# Reshaping a minibinder against a Bacillales MerR-type protein

The target is an HTH merR-type domain-containing protein from Bacillales, and the sequence used may be just one domain of it.

Target sequence: MYRIGEIASLMDISKRTIDYYTQIGLLNPVRTDSNYRMYGEDCIKILEMVEHYKTLNMPLGEIKSSIKMINSNNEIDQAKVEKHCEQIGVLMEHLKEEIKVIEPILQKLSHHEKEMLVNKLSLQGVTLAQTLLLLFD

Starting minibinder, 77 residues: NRRREREERRREMRRLMRELRRELLEAIRQLREAPEELRNSGSASRRERDETILKILDLLIKIIDISERMLDVIRQQ

The two are predicted to dock like this:
């Protein structure tokens, strides 16, 4: 369990951002008898998912909806699942096209530029794949 | 028997989905290890580093292709 300053430092996210995520219901800390917010391991996992979804250029409202759908075991709105699958498919197509554009010019890039680009693409690809795995586990 | 055929198709689709998930997890594992190999290859030749970068791009295409196949299976259900 972490106080707001501790989880902010751990995740390298500002306290203001943690407070905002709490306000909008994305994080659900426990209040102590001393009226302190305490953030658990579930909040760390949610923050990791938010950072992953941000790499997909997904608006925060959509990130919140996706996380709620992934964490729900009881009721899955079929229309929301279909929309999320559509979004993943579109993002996968865009990523594939980026790779196709990059491959013919790869030899023109410096080693540092190649590394930066490949790391960015790898993060995007893994994030999309992990999102898909979580939706259908 | 049409009921029996539908049940067999559903079993086959579940079997396919499990295999695709396993393939996807393995490809993700390989992709995560490849950047580590690139950073640890400080003495590697330019050719060896370029080969690693091409391997990473091939793994990304494989991940995308497996993911698209999984989405197609989901859409058929």
């Amino acid at each position: 369990m972490y106080r707001i300053g501790e989880i902010a430092s751990l995740m390298d996210i500002s306290k203001r951002t943690i407070d905002y995520y709490t306000q909008i219901g994305l994080l659900n800390p426990v209040r102590t008898d001393s009226n302190y917010r305490m953030y658990g391991e579930d909040c760390i996992k949610i923050l990791e998912m938010v950072e992953h979804y941000k790499t997909l250029n997904m608006p925060l409202g959509e990130i919140k909806s996706s996380i709620k759908m992934i964490n729900s075991n009881n009721e899955i709105d079929q229309a929301k699942v279909e929309k999320h699958c559509e979004q993943i498919g579109v993002l996968m197509e865009h990523l594939k096209e980026e790779i196709k554009v990059i491959e013919p010019i790869l030899q023109k890039l410096s080693h540092h530029e190649k590394e930066m680009l490949v790391n960015k693409l790898s993060l995007q690809g893994v994030t999309l794949a992990q999102t898909l795995l979580l939706l259908f586990d | 028997n049409r009921r029996r055929e539908r049940e067999e198709r559903r079993r086959e689709m579940r079997r396919l989905m499990r295999e695709l998930r396993r393939e996807l997890l393995e490809a993700i594992r390989q992709l995560r290890e490849a950047p580590e190999e690139l950073r640890n290859s400080g003495s590697a030749s330019r050719r060896e580093r370029d080969e690693t970068i091409l391997k990473i791009l091939d793994l990304l295409i494989k991940i995308i292709d497996i993911s698209e196949r999984m989405l197609d299976v989901i859409r058929q259900q």

The site is mostly helical and runs from Q78 to D137, mixing hydrophobic side chains with charged ones. The binder meets it with two helices. Below, residues numbered 78 or higher are the target's, and lower numbers are the binder's.

Nothing here is measured in a lab: every structure and every outcome comes from computational prediction. Each candidate is built from, and compared with, the best design so far, called the parent sequence.

## Around L106 and the ends of the site

The first candidate makes two substitutions in helix 2, I53V and L54A. I53 lies against the target's L106, K114 and V118, and L54 against L106. The candidate ranks about the same as the parent sequence, which stays. V53 gives up V118 and A54 has no steady contact, suggesting that neither position needs its full bulk.

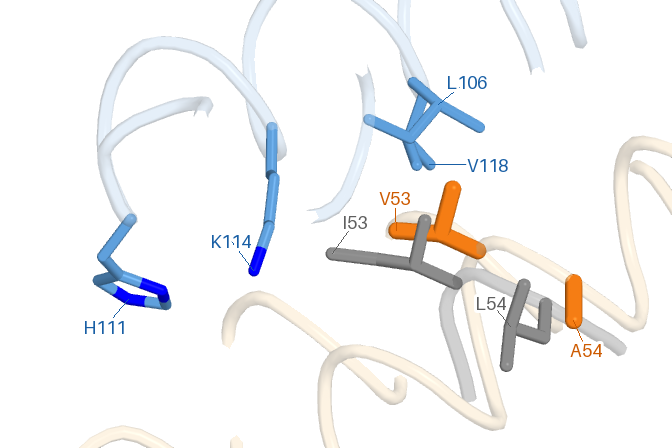
I53V and L54A near L106, H111, K114 and V118, with old side chains gray, new ones orange and target residues blue. Each close-up shows one of several predicted models, with close polar atoms joined by dashes; the text goes by what most predictions agree on, which may be fewer bonds.

In helix 1, R21K and L38I alter a residue resting on L133 and one that grazes E115. Binding is predicted to be weaker, and the pair is dropped. K21 adds a hydrogen bond to the F136 backbone and a salt bridge to D137, while I38 meets E115 and V118. The salt bridge from binder D65 to K96 disappears, but the contacts do not clearly explain the decline.

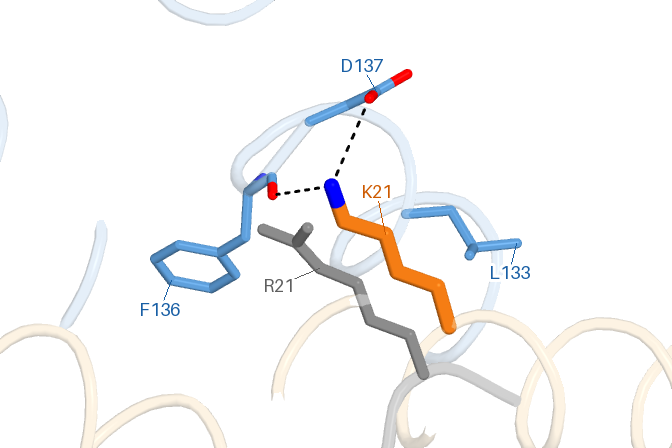
R21K beside the target's L133, F136 and D137.

L54Y puts an aromatic ring where leucine touches L106. The ranking hardly moves, so leucine remains. Y54 touches the same residue and, with the alanine result, suggests that this position tolerates a range of sizes.

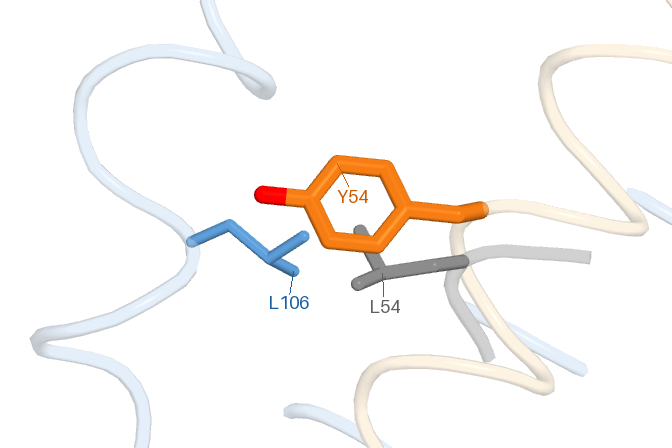
L54Y next to the target's L106.

## From K96 to K114

The next candidate combines I28V, D50S, E68L and M70L. In helix 1, I28 contacts V126 and A129. In helix 2, D50 and E68 form salt bridges with K114 and K96, and M70 touches L132. It ranks far worse and is discarded. The binder has no reliable predicted placement, so its contacts cannot be read. Removing two salt bridges while changing two hydrophobic contacts may simply be too much.

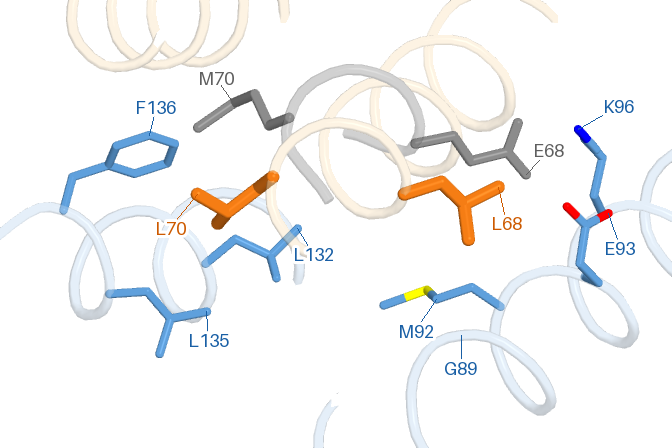
E68L and M70L with the target's M92, E93, K96, L132 and F136.

D50S alone removes the carboxylate that pairs with K114. This candidate is predicted to bind more weakly, and aspartate stays. S50 touches L106 and hydrogen-bonds to K114, but its short side chain may be a poor replacement for aspartate's longer polar group.

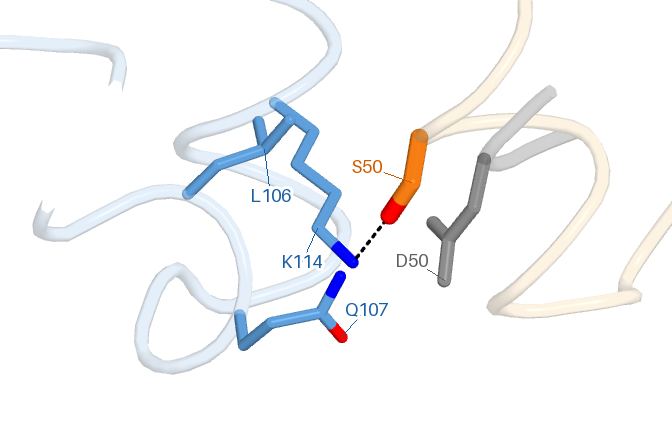
D50S among the target's L106, Q107 and K114.

## Along the hydrophobic face

R4A, I28L, I53A and I74F come together. R4 has no steady target contact, I28 sits against V126 and A129, I53 meets L106, K114 and V118, and I74, late in helix 2, touches F136. The candidate ranks better and becomes the parent sequence. A4 remains out of contact, L28 keeps both partners, and A53 retains only L106. F74 spreads across V81, E82, C85 and F136. A ring covering this largely nonpolar patch is a plausible source of the gain, though no substitution is isolated.

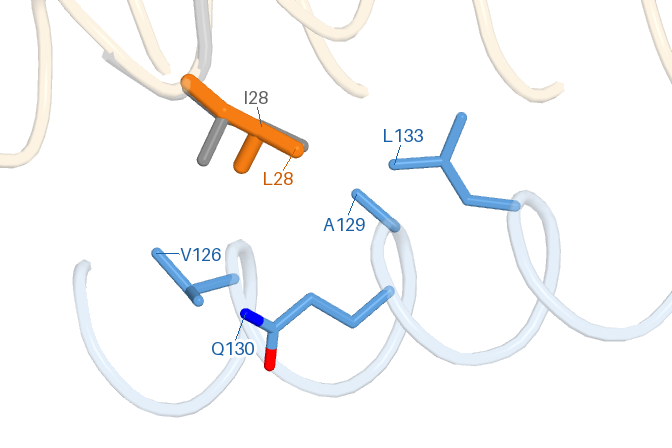
I28L facing the target's V126, A129, Q130 and L133.

S67G removes a helix 2 side chain that rests on M92. The predicted binding is tighter, and glycine is carried forward. G67 only brushes M92 and L132, while in helix 1, R21 gains a hydrogen bond to the F136 backbone, L24 reaches L132 and L31 reaches G125. Glycine usually destabilizes a helix, but here removing a hydroxyl from greasy surroundings may let the binder settle more comfortably.

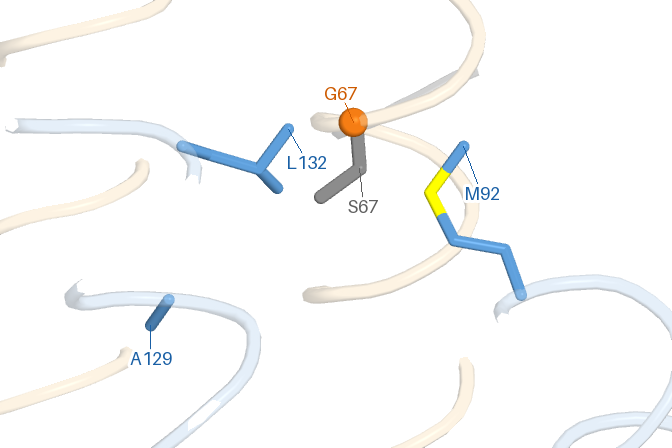
S67G near the target's M92, A129 and L132.

Then come L31M, I56V, E68D and M70Q. L31 lies across S122, G125 and V126, I56 contacts V118, E68 pairs with K96, and M70 now touches F136. This set ranks worse and is not kept. The binder shifts on the target: M31 meets E115 and V118, and V56 makes only glancing contacts, although D68 and Q70 keep their partners. The original L31 and I56 may help hold the helices in register, but the four effects cannot be separated.

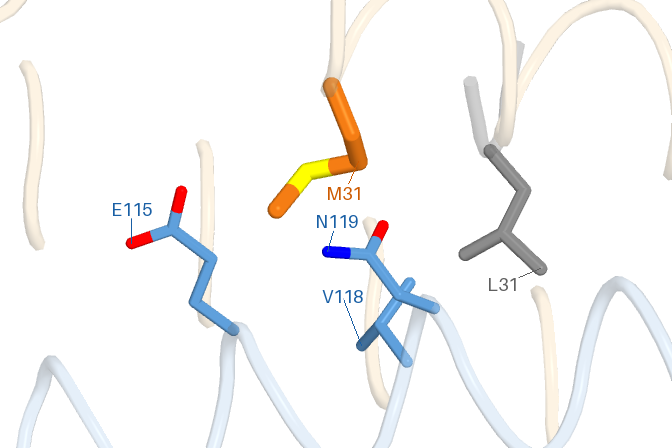
L31M with the target's E115, V118 and N119, the old binder laid onto the new pose.

## Around F136 and H111

Another candidate carries R21K, L25I, R46K and M70Y. R21 touches L133 and F136 and hydrogen-bonds to both backbones, and L25 leans on L133. R46, in helix 2, bonds to the Q107 backbone close to the like-charged K114, and M70 contacts F136. Predicted binding is far weaker, so the parent sequence stands. I25 keeps L133 and K46 keeps its bond, but K21 loses both hydrogen bonds. Y70 touches L135 and F136 and bonds to the L135 backbone, while binder L71 and F74 lose F136. The tyrosine may be crowding its neighbors away.

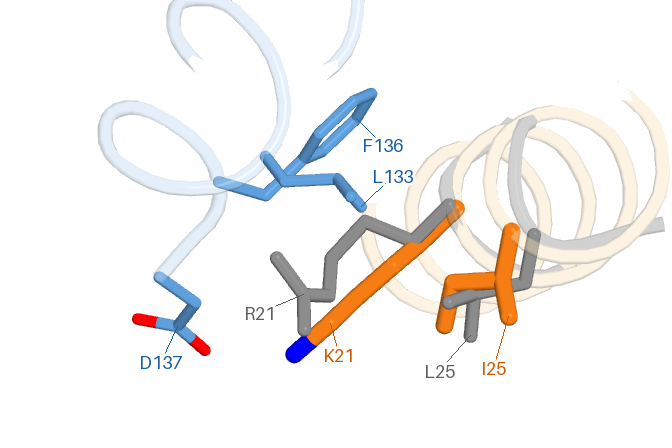
R21K and L25I beside the target's L133, F136 and D137.

L60M is paired with M70Y, changing a helix 2 leucine that meets I99 and L121 along with the methionine on F136. The pair ranks far worse and is set aside. M60 extends to Q124 and G125, and Y70 touches F136, yet L71 and F74 again lose that residue. The repeat casts suspicion on tyrosine, although M60 may also contribute.

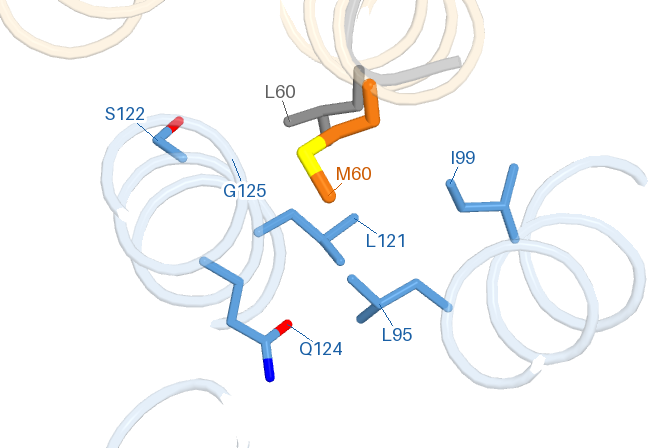
L60M among the target's L95, I99, L121, Q124 and G125.

L24V and L71Q replace a leucine in each helix. L24 covers A129, L132 and L133, and L71 covers C85, M92 and F136. The candidate is predicted to bind much more weakly, and both leucines stay. V24 no longer reaches L132, and Q71 keeps only C85, with a hydrogen bond to its backbone. Shortening one hydrophobic side chain and making the other polar probably leaves this nonpolar surface poorly covered.

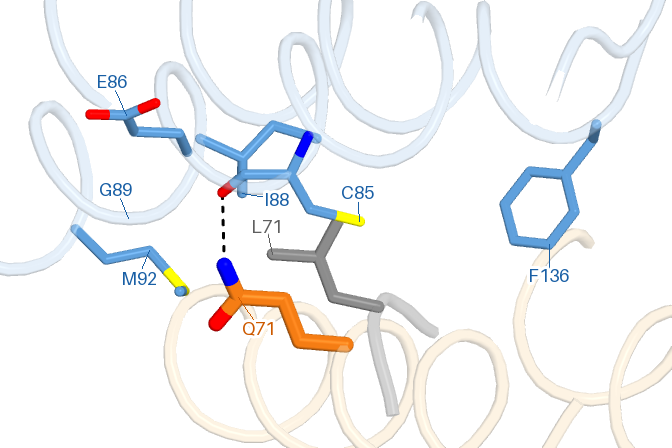
L71Q with the target's C85, I88, M92 and F136.

R49Q and L71I both fall in helix 2, where R49 touches and hydrogen-bonds to H111, and L71 meets C85, M92 and F136. The result ranks better and is the new parent sequence. I71 lets go of M92 but, unlike glutamine, stays nonpolar and keeps F136. Q49 still touches H111, which now forms hydrogen bonds with binder S41 and through a backbone link with L38. The smaller glutamine may make room for these bonds, though either substitution could supply the gain.

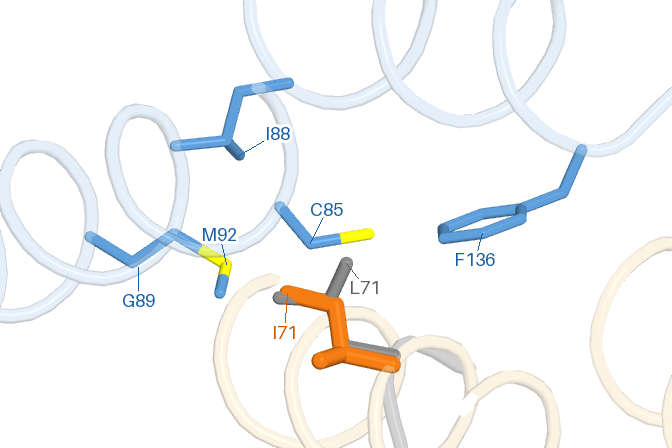
L71I with the target's C85, I88, M92 and F136.

S41Q and M70Y change the helix 1 serine bonded to H111 and the methionine against F136. This candidate ranks worse and is dropped. Q41 loses the bond and scarcely reaches H111. Y70 contacts L135 and F136 and bonds to the L135 backbone, while R21 loses its bond to F136. This time the contacts at 71 and 74 persist, so crowding them cannot be the whole explanation for the tyrosine candidates.

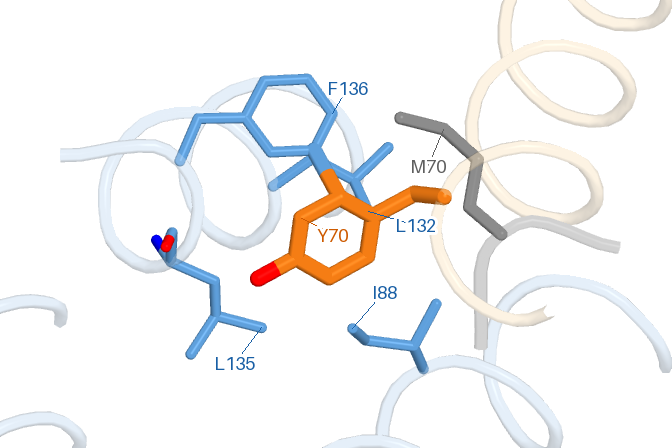
M70Y near the target's I88, L132, L135 and F136.

## The charged edges and I99

D50N and E68F neutralize two acids. D50 touches Q107 and pairs with K114, while E68 pairs with K96 but sits near the like-charged E93. Predicted binding is essentially unchanged, and neither is adopted. N50 touches Q107 and hydrogen-bonds to K114, and F68 lies over G89, M92 and E93. New packing and reduced repulsion may offset the lost salt bridges.

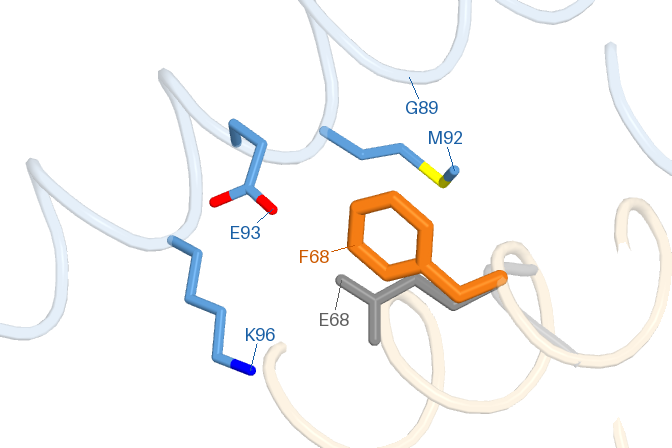
E68F beside the target's G89, M92, E93 and K96.

R39A trims a helix 1 arginine that contacts E115. It ranks level with the parent sequence, which is retained. A39 only skims H111 and E115, and binder G42 gains a backbone hydrogen bond with H111. The arginine's contact appears dispensable.

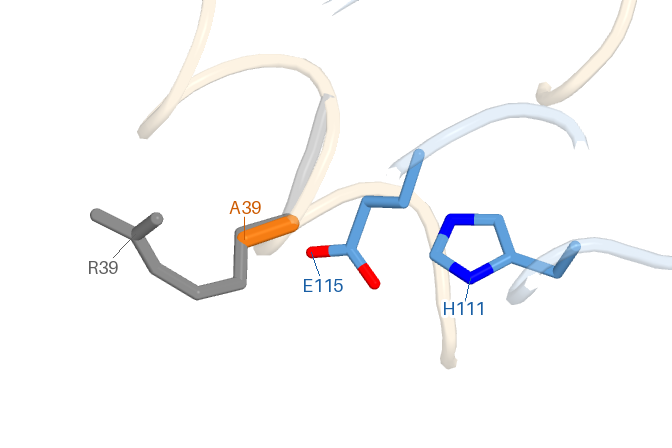
R39A near the target's H111 and E115.

D50N by itself replaces the acid that touches Q107 and pairs with K114. The ranking is much the same, and aspartate stays. N50 touches both and hydrogen-bonds to K114. Since serine fares worse, albeit in an earlier parent sequence, size and shape may matter more than charge here.

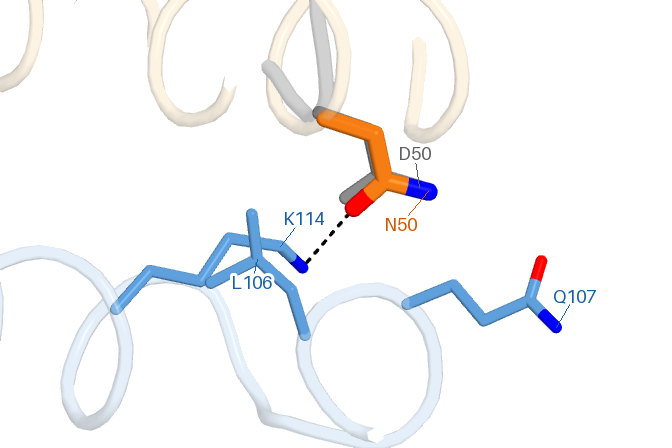
D50N with the target's L106, Q107 and K114.

D50N is also combined with I61L, changing the K114 partner and a helix 2 isoleucine against I99. No real change in binding is predicted, so the parent sequence holds. L61 keeps I99, and N50 touches Q107 and K114 without a hydrogen bond, suggesting that this bond is optional too.

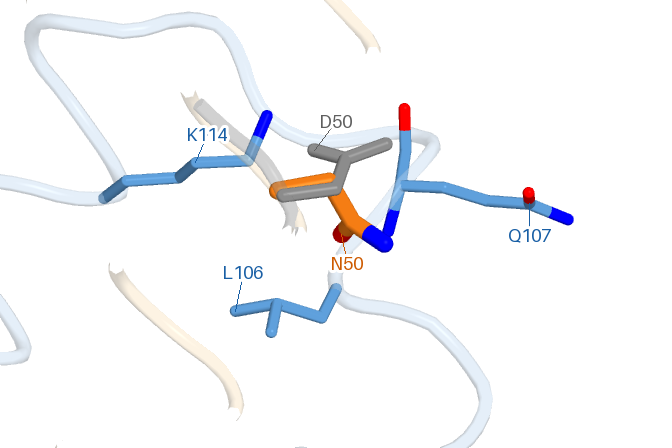
D50N, from the candidate that also has I61L, with the target's L106, Q107 and K114.

## The whole interface

The best design carries R4A, I28L, R49Q, I53A, S67G, L71I and I74F. It ranks far better than the start, and its interface is predicted with confidence.

Final sequence: NRRAEREERRREMRRLMRELRRELLEALRQLREAPEELRNSGSASRREQDETALKILDLLIKIIDIGERMIDVFRQQ

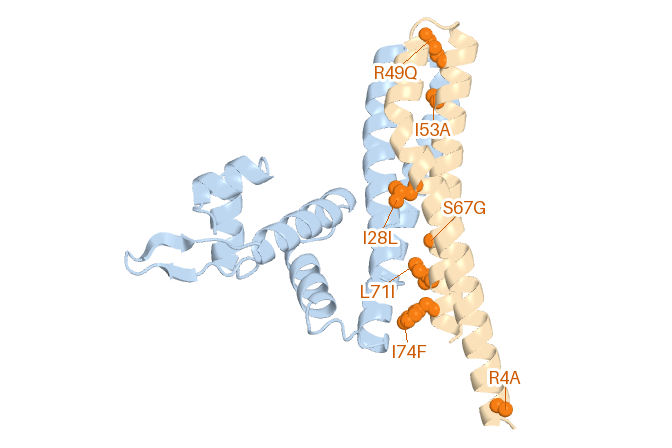
The final complex, with the target pale blue, the binder pale orange and side chains that differ from the start as orange spheres.

The predictions favor continuous hydrophobic cover from both helices. In helix 1, leucines at 24, 25, 28 and 31 cover the target from S122 to L133. In helix 2, I56, L57, L60, I61 and I64 meet M92, L95, I99, V118 and L121, while M70, I71 and F74 gather around F136, the last two also reaching C85. Glycine is favored over serine at 67, the only gain traced to a single substitution.

At the edges, the favored design has R21 bonding to the backbone of L133 and F136, S41 and Q49 beside H111, and aspartate at 50, where asparagine does about as well. Positions 39, 53, 54 and 68 show some latitude, and leucine can replace isoleucine at 61. The predictions argue against serine at 50 and, less directly because they appear only in combinations, against lysine at 21, tyrosine at 70, and valine at 24 with glutamine at 71.